Designing a nanobody against a bacterial CAP domain-containing protein

The target is a CAP domain-containing protein from a Microthrixaceae bacterium: MKTRAKTLLLVPVLAFLLAGCEGGEFARSIQLTNQYREAHGVHVVLNNATLQAKAQNWAEVLAAEGRLVHSNLAEGAGGGWHALGENLAMASSIDEAQQLFVNSPSHRRTLVSSRYNQVGVGVATRGGRYYVVQVFGG

The starting nanobody, numbered sequentially along its chain, is: QVQLVESGGGLVQVGGSLRLSCVVSGSTFGTYIYGWYRQAPGKRREMVADITLFGKEHYAGSVKGRFTISRDNAKKTSYLQMNNVKPEDTGVYYCRLLSYLSYWGQGTQVTVSS

This is the structural model for those sequences.
Amino acid sequence: MKTRAKTLLLVPVLAFLLAGCEGGEFARSIQLTNQYREAHGVHVVLNNATLQAKAQNWAEVLAAEGRLVHSNLAEGAGGGWHALGENLAMASSIDEAQQLFVNSPSHRRTLVSSRYNQVGVGVATRGGRYYVVQVFGG
Amino acid sequence: QVQLVESGGGLVQVGGSLRLSCVVSGSTFGTYIYGWYRQAPGKRREMVADITLFGKEHYAGSVKGRFTISRDNAKKTSYLQMNNVKPEDTGVYYCRLLSYLSYWGQGTQVTVSS
């Protein structure tokens, strides 16, 4: 009797508290990126709000244009960076976009570069496609 | 600095027409998009239409066929032509310029009355 009542009460509250990744597609992209970096012996990258805003704005531009074009990396990134990098993908899902990054040598080099310690990710959808922008800073 | 100024809002009767304008001052870089968004009391701000540098247009389903977005690059101006307006079109209309940064105007009120 006590176990059933305790389980029912904990499941709703626990699901809310443990579902910290329900915040969106950019959080999934960062999660997958850090899983890959850790698997390759590289320190994680932390979310940076300024890089995230830049990446989000650029993803919306790419979705509206329907094509991939690199941003001017310095514009909208804020000051104080010694290194900036950018990955772009057009895909059917966040997980597919990440696989495209892993399978491309130039994007993979950006994913695992030890020059970066921060990241911002933007995601926009248009016409059934995801436009994913990752901006790395260090 | 980039600044956006909306004009053309006001009172319009159901079924009527209104034209909003957004004039941009300051320097902009790269590819950019003009957007029009609106916010009714108690609701989230929603996209109404946008237009890319090369003239690609997108519309919210609720306004498709009734509203037309355009841009005049020489005048650094975006227009929203609102035709056959409905009561649900009432709200504050915001111009947006999107590139590496996002810029917003202060908004102009549109009120549709019967």

All structures and binding outcomes here are predicted by computation, not measured.

Problem 1. Lys56, in the nanobody's CDR2 loop, hydrogen bonds to the backbone of target Glu65. What does K56Q do?

Solution. It is predicted to weaken binding, and the nanobody cannot be placed reliably. Lysine's reach or positive charge may suit this acidic spot. The starting design remains the parent sequence.

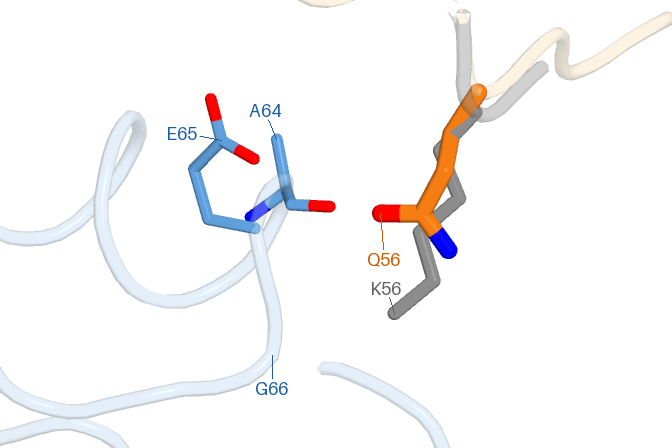
K56Q near target Ala64, Glu65 and Gly66, with the old side chain gray, the new one orange and target residues blue. The close-ups each come from a single predicted structure, whose polar contacts are dashed; the text counts only contacts that most of the models share.

Problem 2. Ser102 in CDR3 only grazes target Asn57. Does S102G matter?

Solution. The variant scores below the parent sequence, and its binding position is uncertain. So faint a contact explains little, though glycine may loosen the loop.

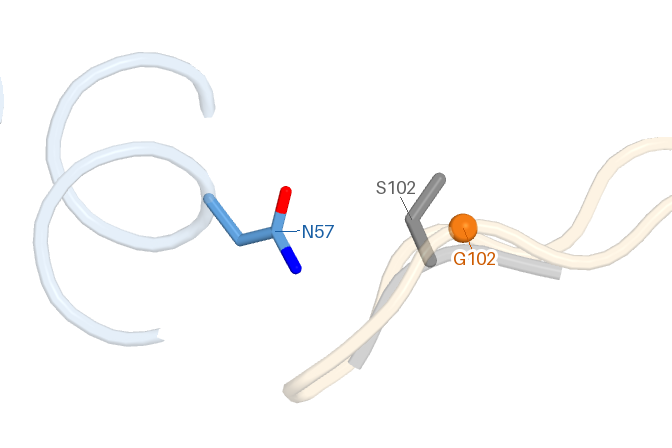
S102G beside target Asn57.

Problem 3. Leu98 in CDR3 rests against target Asn57, Glu60 and Val61. How does L98E fare?

Solution. The substitution is predicted to impair binding. No dependable complex emerges, but glutamate probably sacrifices nonpolar contact and is repelled by target Glu60.

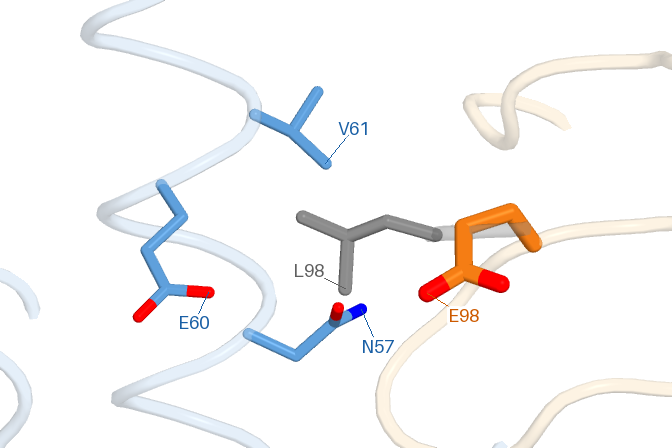
L98E with target Asn57, Glu60 and Val61.

Problem 4. His58 in CDR2 lies against target Ala64 and Arg126, hydrogen bonding to the arginine. What follows from H58V?

Solution. The modelled interface deteriorates, leaving the docking unclear. Valine is shorter and has no polar group, so it presumably cannot hold target Arg126.

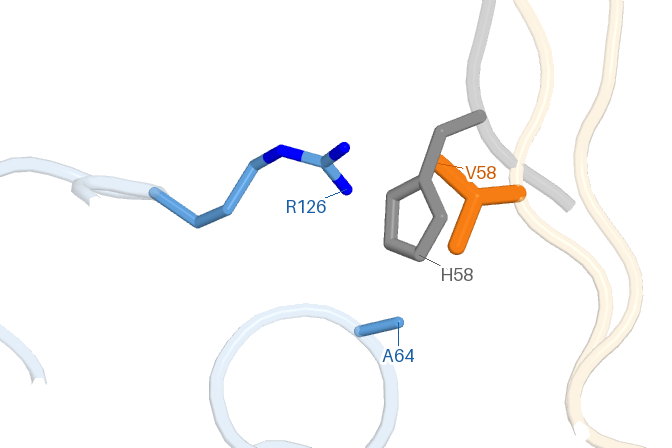
H58V with target Ala64 and Arg126.

Problem 5. Tyr100 in CDR3 touches target Trp58, Ser71, Asn72 and Glu75. Its side chain hydrogen bonds to the backbone of target Asn72, and its own backbone to target Asn57. What happens with Y100N?

Solution. This step is predicted to strengthen binding greatly and gives the new parent sequence. Asn100 keeps the Asn57 bond and Glu75 contact, and hydrogen bonds to target Lys54. Elsewhere, binder Thr52 and the Leu53 backbone gain hydrogen bonds to target Glu65, and binder Phe54 meets target Arg67, while binder Asp50 loses its salt bridge to target Arg126. An amide may suit this polar patch better than a bulky ring, letting the nanobody settle differently.

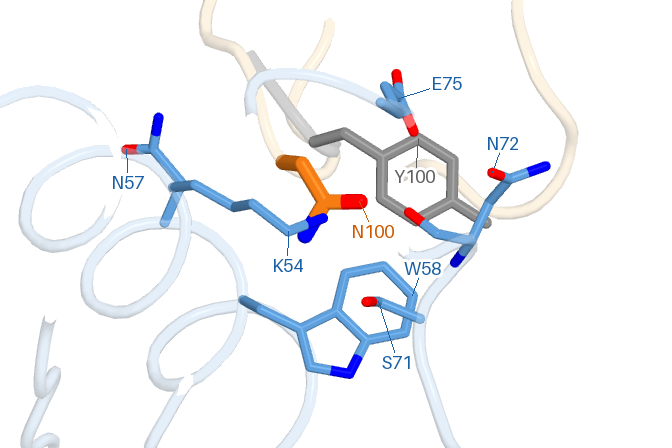
Y100N among target Lys54, Asn57, Trp58, Ser71, Asn72 and Glu75.

Problem 6. Ser99 in CDR3 hydrogen bonds to target Glu75. What is the effect of S99E?

Solution. It scores far below the parent sequence, with no trustworthy placement. Crowding and repulsion from target Glu75 are plausible causes.

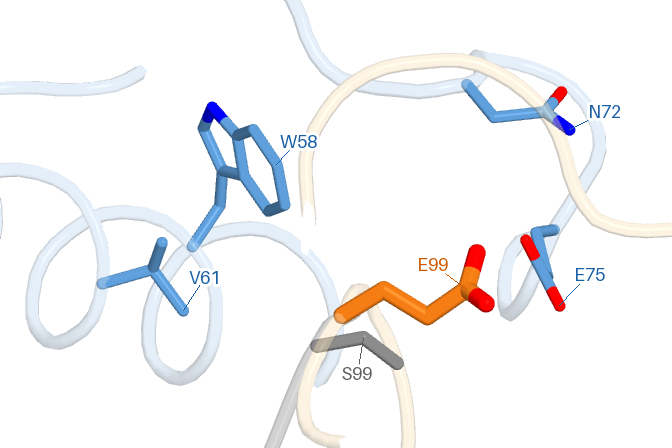
S99E near target Trp58, Val61, Asn72 and Glu75.

Problem 7. Arg96 in CDR3 forms a salt bridge with target Glu60. How does R96Y compare?

Solution. Binding is predicted to weaken sharply. The geometry is unresolved, but tyrosine cannot supply the charge pairing, which is the likely cost.

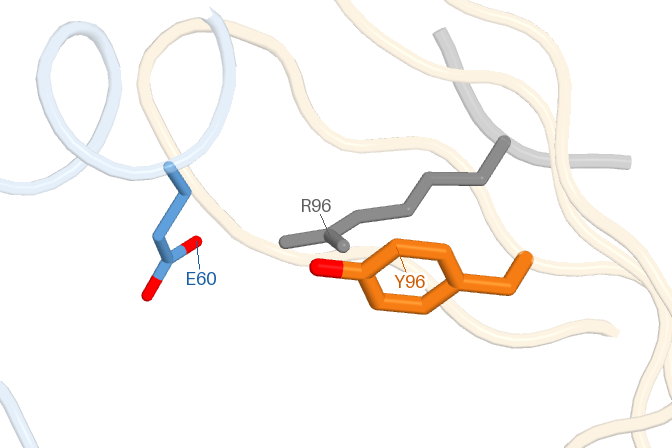
R96Y beside target Glu60.

Problem 8. Binder Asn100 hydrogen bonds to target Lys54, touches target Glu75 and bonds through its backbone to target Asn57. What does N100L bring?

Solution. The modelled interface deteriorates severely, and no clear binding mode remains. Leucine is similar in size but nonpolar, suggesting that these charged neighbours need a polar partner.

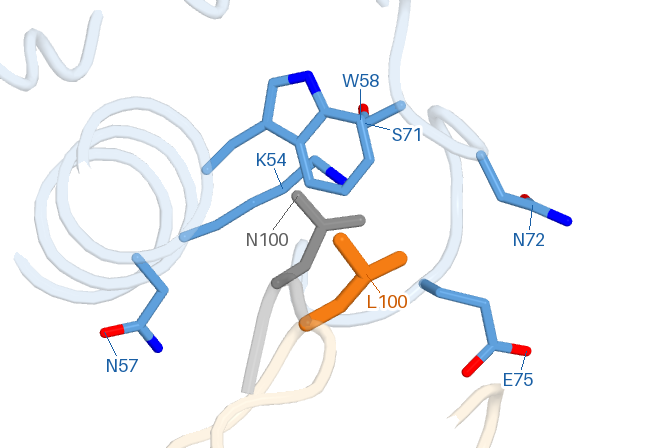
N100L near target Lys54, Asn57 and Glu75.

Problem 9. Leu101 in CDR3 sits against target Gly76. What does L101K change?

Solution. It is predicted to impair binding. Lys101 still touches Gly76, and binder Lys56 regains its bond to the backbone of target Glu65, so the contacts do not explain the decline. Partly burying a charge may be costly.

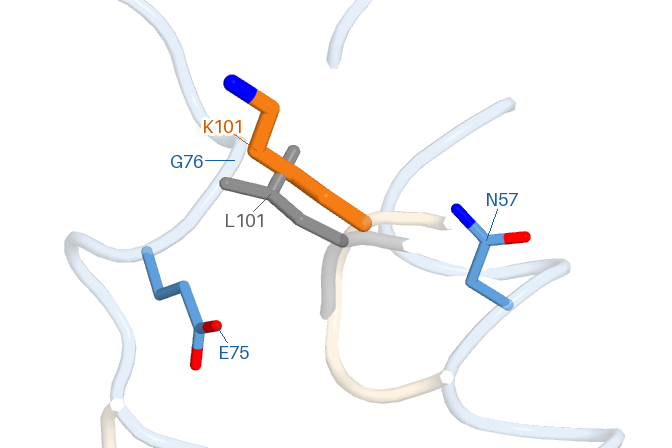
L101K with target Asn57, Glu75 and Gly76.

Problem 10. Thr52 in CDR2 contacts target Ala64 and Glu65, hydrogen bonding to the latter. How does T52S turn out?

Solution. The modelled interface improves greatly, and T52S joins the parent sequence. Ser52 touches only Glu65, without the hydrogen bond. However, binder Thr31 now reaches target Glu65, binder Ile33 meets target Ala64, and binder Asp50 recovers its salt bridge with target Arg126. Removing a methyl group may let the surrounding residues fit more closely.

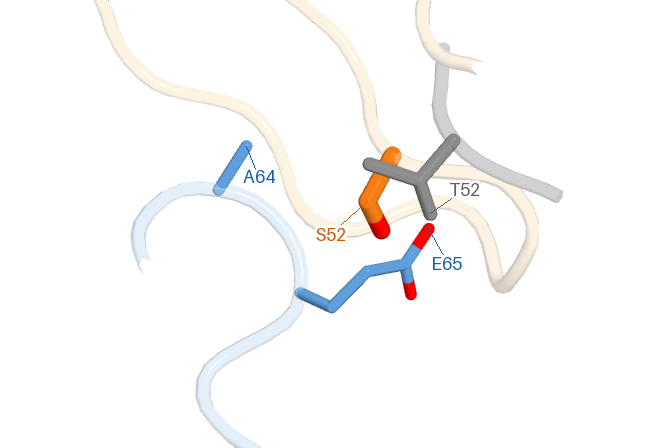
T52S beside target Ala64 and Glu65.

Problem 11. Thr31 in CDR1 leans on target Trp58 and Glu65. What comes of T31P?

Solution. Predicted binding is essentially unchanged, and the parent sequence keeps threonine. Pro31 retains only the Trp58 contact, while binder Ser52 gains one with target Ala64, perhaps offsetting the loss.

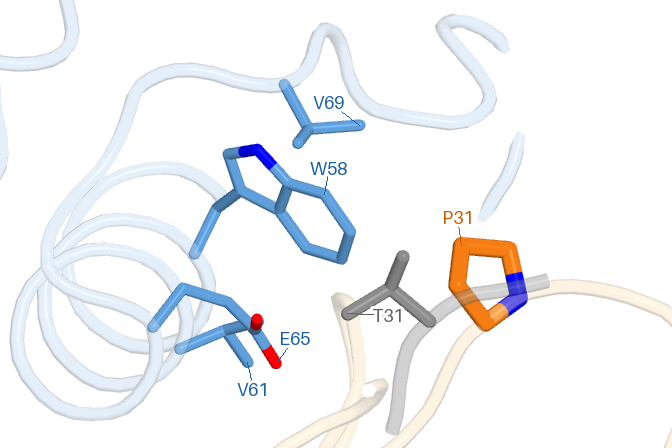
T31P near target Trp58, Val61, Glu65 and Val69.

Problem 12. Binder Asn100 now hydrogen bonds to target Lys54 and Glu75, touches target Trp58 and keeps its backbone bond to target Asn57. What does N100Q do?

Solution. It scores above the parent sequence and is carried forward. Gln100 preserves the backbone bond and trades the side-chain bonds for packing against target Lys54, Trp58, Ser71, Asn72 and Glu75. Binder Thr31 also reaches target Val69. The extra methylene probably fills the site better while keeping an amide there.

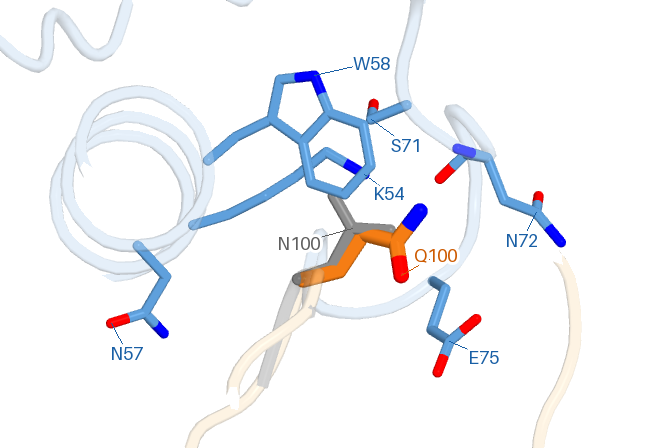
N100Q among target Lys54, Asn57, Trp58, Ser71, Asn72 and Glu75.

Problem 13. Binder Ser99 now only brushes target Asn57, Trp58 and Val61. Does S99G make a difference?

Solution. The substitution is predicted to weaken binding substantially. Gly99 makes the same faint contacts, while binder Thr31 loses target Val69. These changes hardly account for the effect; serine may help maintain the shape of CDR3.

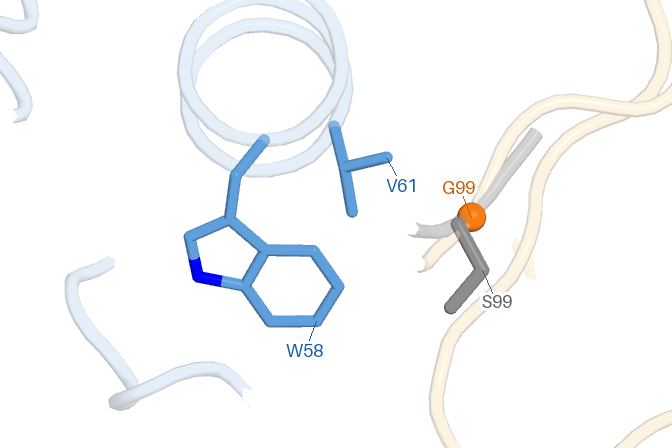
S99G near target Trp58 and Val61.

Problem 14. Leu53 in CDR2 hydrogen bonds through its backbone to target Glu65. What happens with L53P?

Solution. The variant scores far below the parent sequence and cannot be docked with any certainty. Proline lacks a backbone NH, so it probably breaks this bond and may distort the loop.

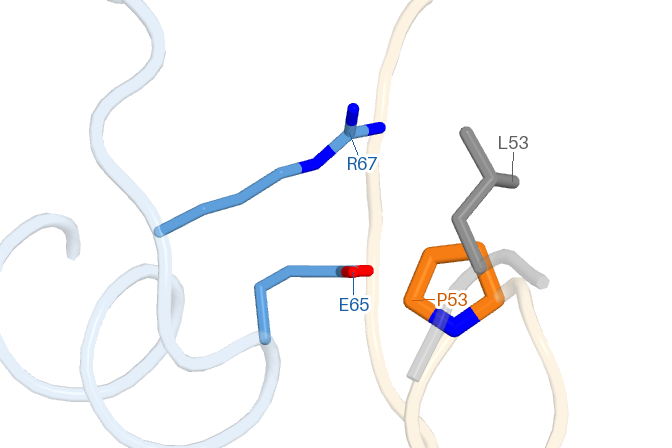
L53P with target Glu65 and Arg67.

Problem 15. Binder Gln100 nestles among target Lys54, Trp58, Ser71, Asn72 and Glu75, with a backbone bond to target Asn57. How does Q100H fare?

Solution. The modelled interface deteriorates. His100 keeps most contacts and adds hydrogen bonds to target Glu75 and the Asn72 backbone, but loses Lys54, and binder Thr31 leaves target Val69. Tyrosine also missed Lys54, so rings may fit here less well than amides.

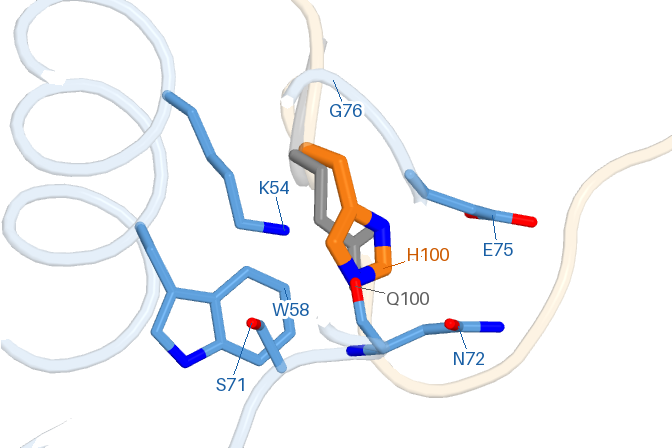
Q100H near target Lys54, Trp58, Asn72 and Glu75.

Problem 16. Binder Ser52 touches target Glu65. With Gln100 now in the nanobody, what does the reversal S52T do?

Solution. It is predicted to impair binding severely. Thr52 adds contact with target Ala64, but binder Thr31 loses target Val69. As step 10 suggested, the methyl group may hinder the wider fit.

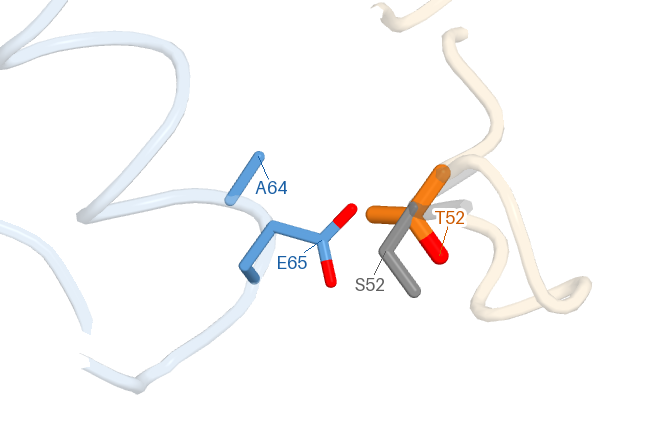
S52T beside target Ala64 and Glu65.

Problem 17. Binder Leu101 still rests on target Gly76. What follows from L101A?

Solution. Predicted binding weakens greatly. Ala101 loses Gly76 and merely skims target Asn57, while binder His58 loses its contact with target Ala64 and its hydrogen bond to target Arg126. Leucine's bulk may steady the whole nanobody's orientation.

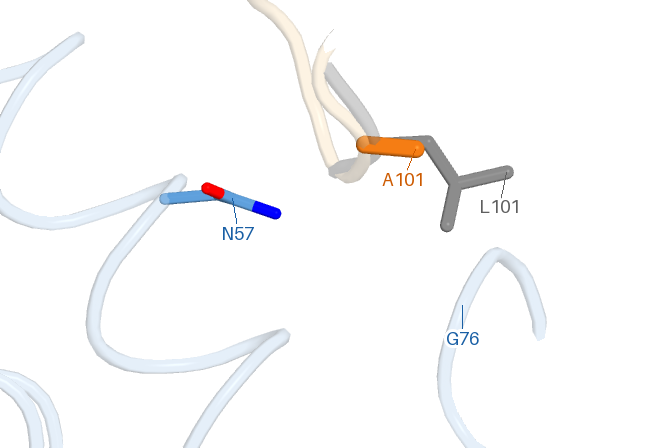
L101A with target Asn57 and Gly76.

Problem 18. Phe54 in CDR2 makes only glancing contact with target Arg67. How does F54I compare?

Solution. It scores about level with the parent sequence and is not kept. Ile54 lies against Arg67, and target Ala64 gains contact with binder Ser52 but loses binder His58. These shifts may cancel out.

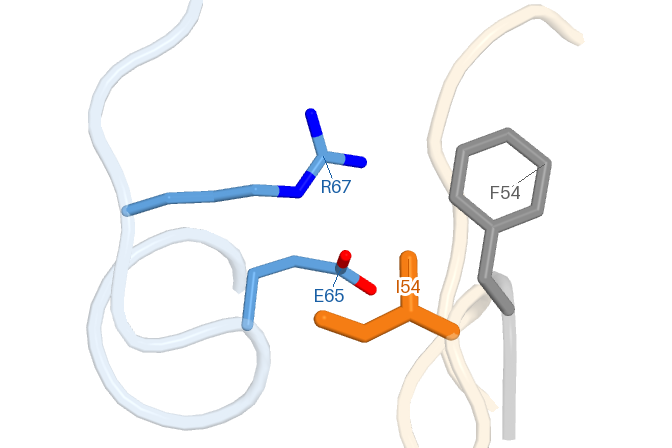
F54I near target Glu65 and Arg67.

The best design overall carries T52S+Y100Q and is predicted to bind far better than the start: QVQLVESGGGLVQVGGSLRLSCVVSGSTFGTYIYGWYRQAPGKRREMVADISLFGKEHYAGSVKGRFTISRDNAKKTSYLQMNNVKPEDTGVYYCRLLSQLSYWGQGTQVTVSS

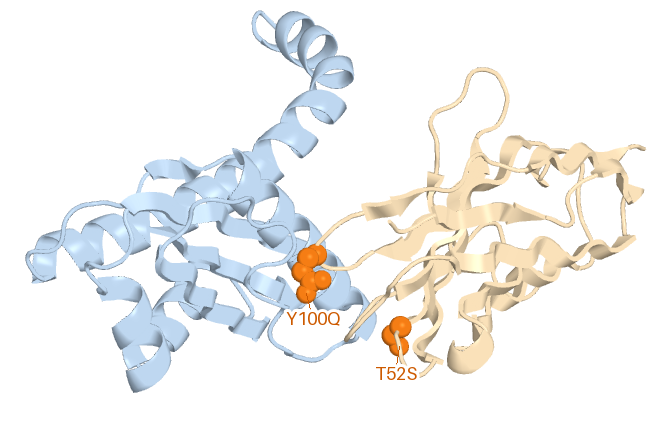
The final complex, with the target pale blue, the nanobody pale orange and the T52S+Y100Q side chains as orange spheres.

The predictions favor a binder that grips the target's helix from Lys54 to Glu65 and the loop after it. In CDR3, that means Arg96 to pair with target Glu60, nonpolar Leu98 against target Val61, and bulky, uncharged Leu101 over target Gly76. Binder position 100 prefers an amide, glutamine ahead of asparagine, to the rings and leucine tried.

In CDR2, they favor a small serine at 52, a backbone NH at 53 for target Glu65, and His58 alongside Asp50 to engage target Arg126. In CDR1, Thr31 and Ile33 add packing along the target's helix. Binder positions 31 and 54 tolerate proline and isoleucine respectively, without predicted gain.

The binder substitutions to avoid, by these predictions, are glutamate at 98 or 99, glycine at 99 or 102, proline at 53, threonine at 52, valine at 58, lysine or alanine at 101, and the neutral replacements tried for Lys56 and Arg96. They appear to reward the fit of the whole interface more than extra hydrogen bonds at any one residue.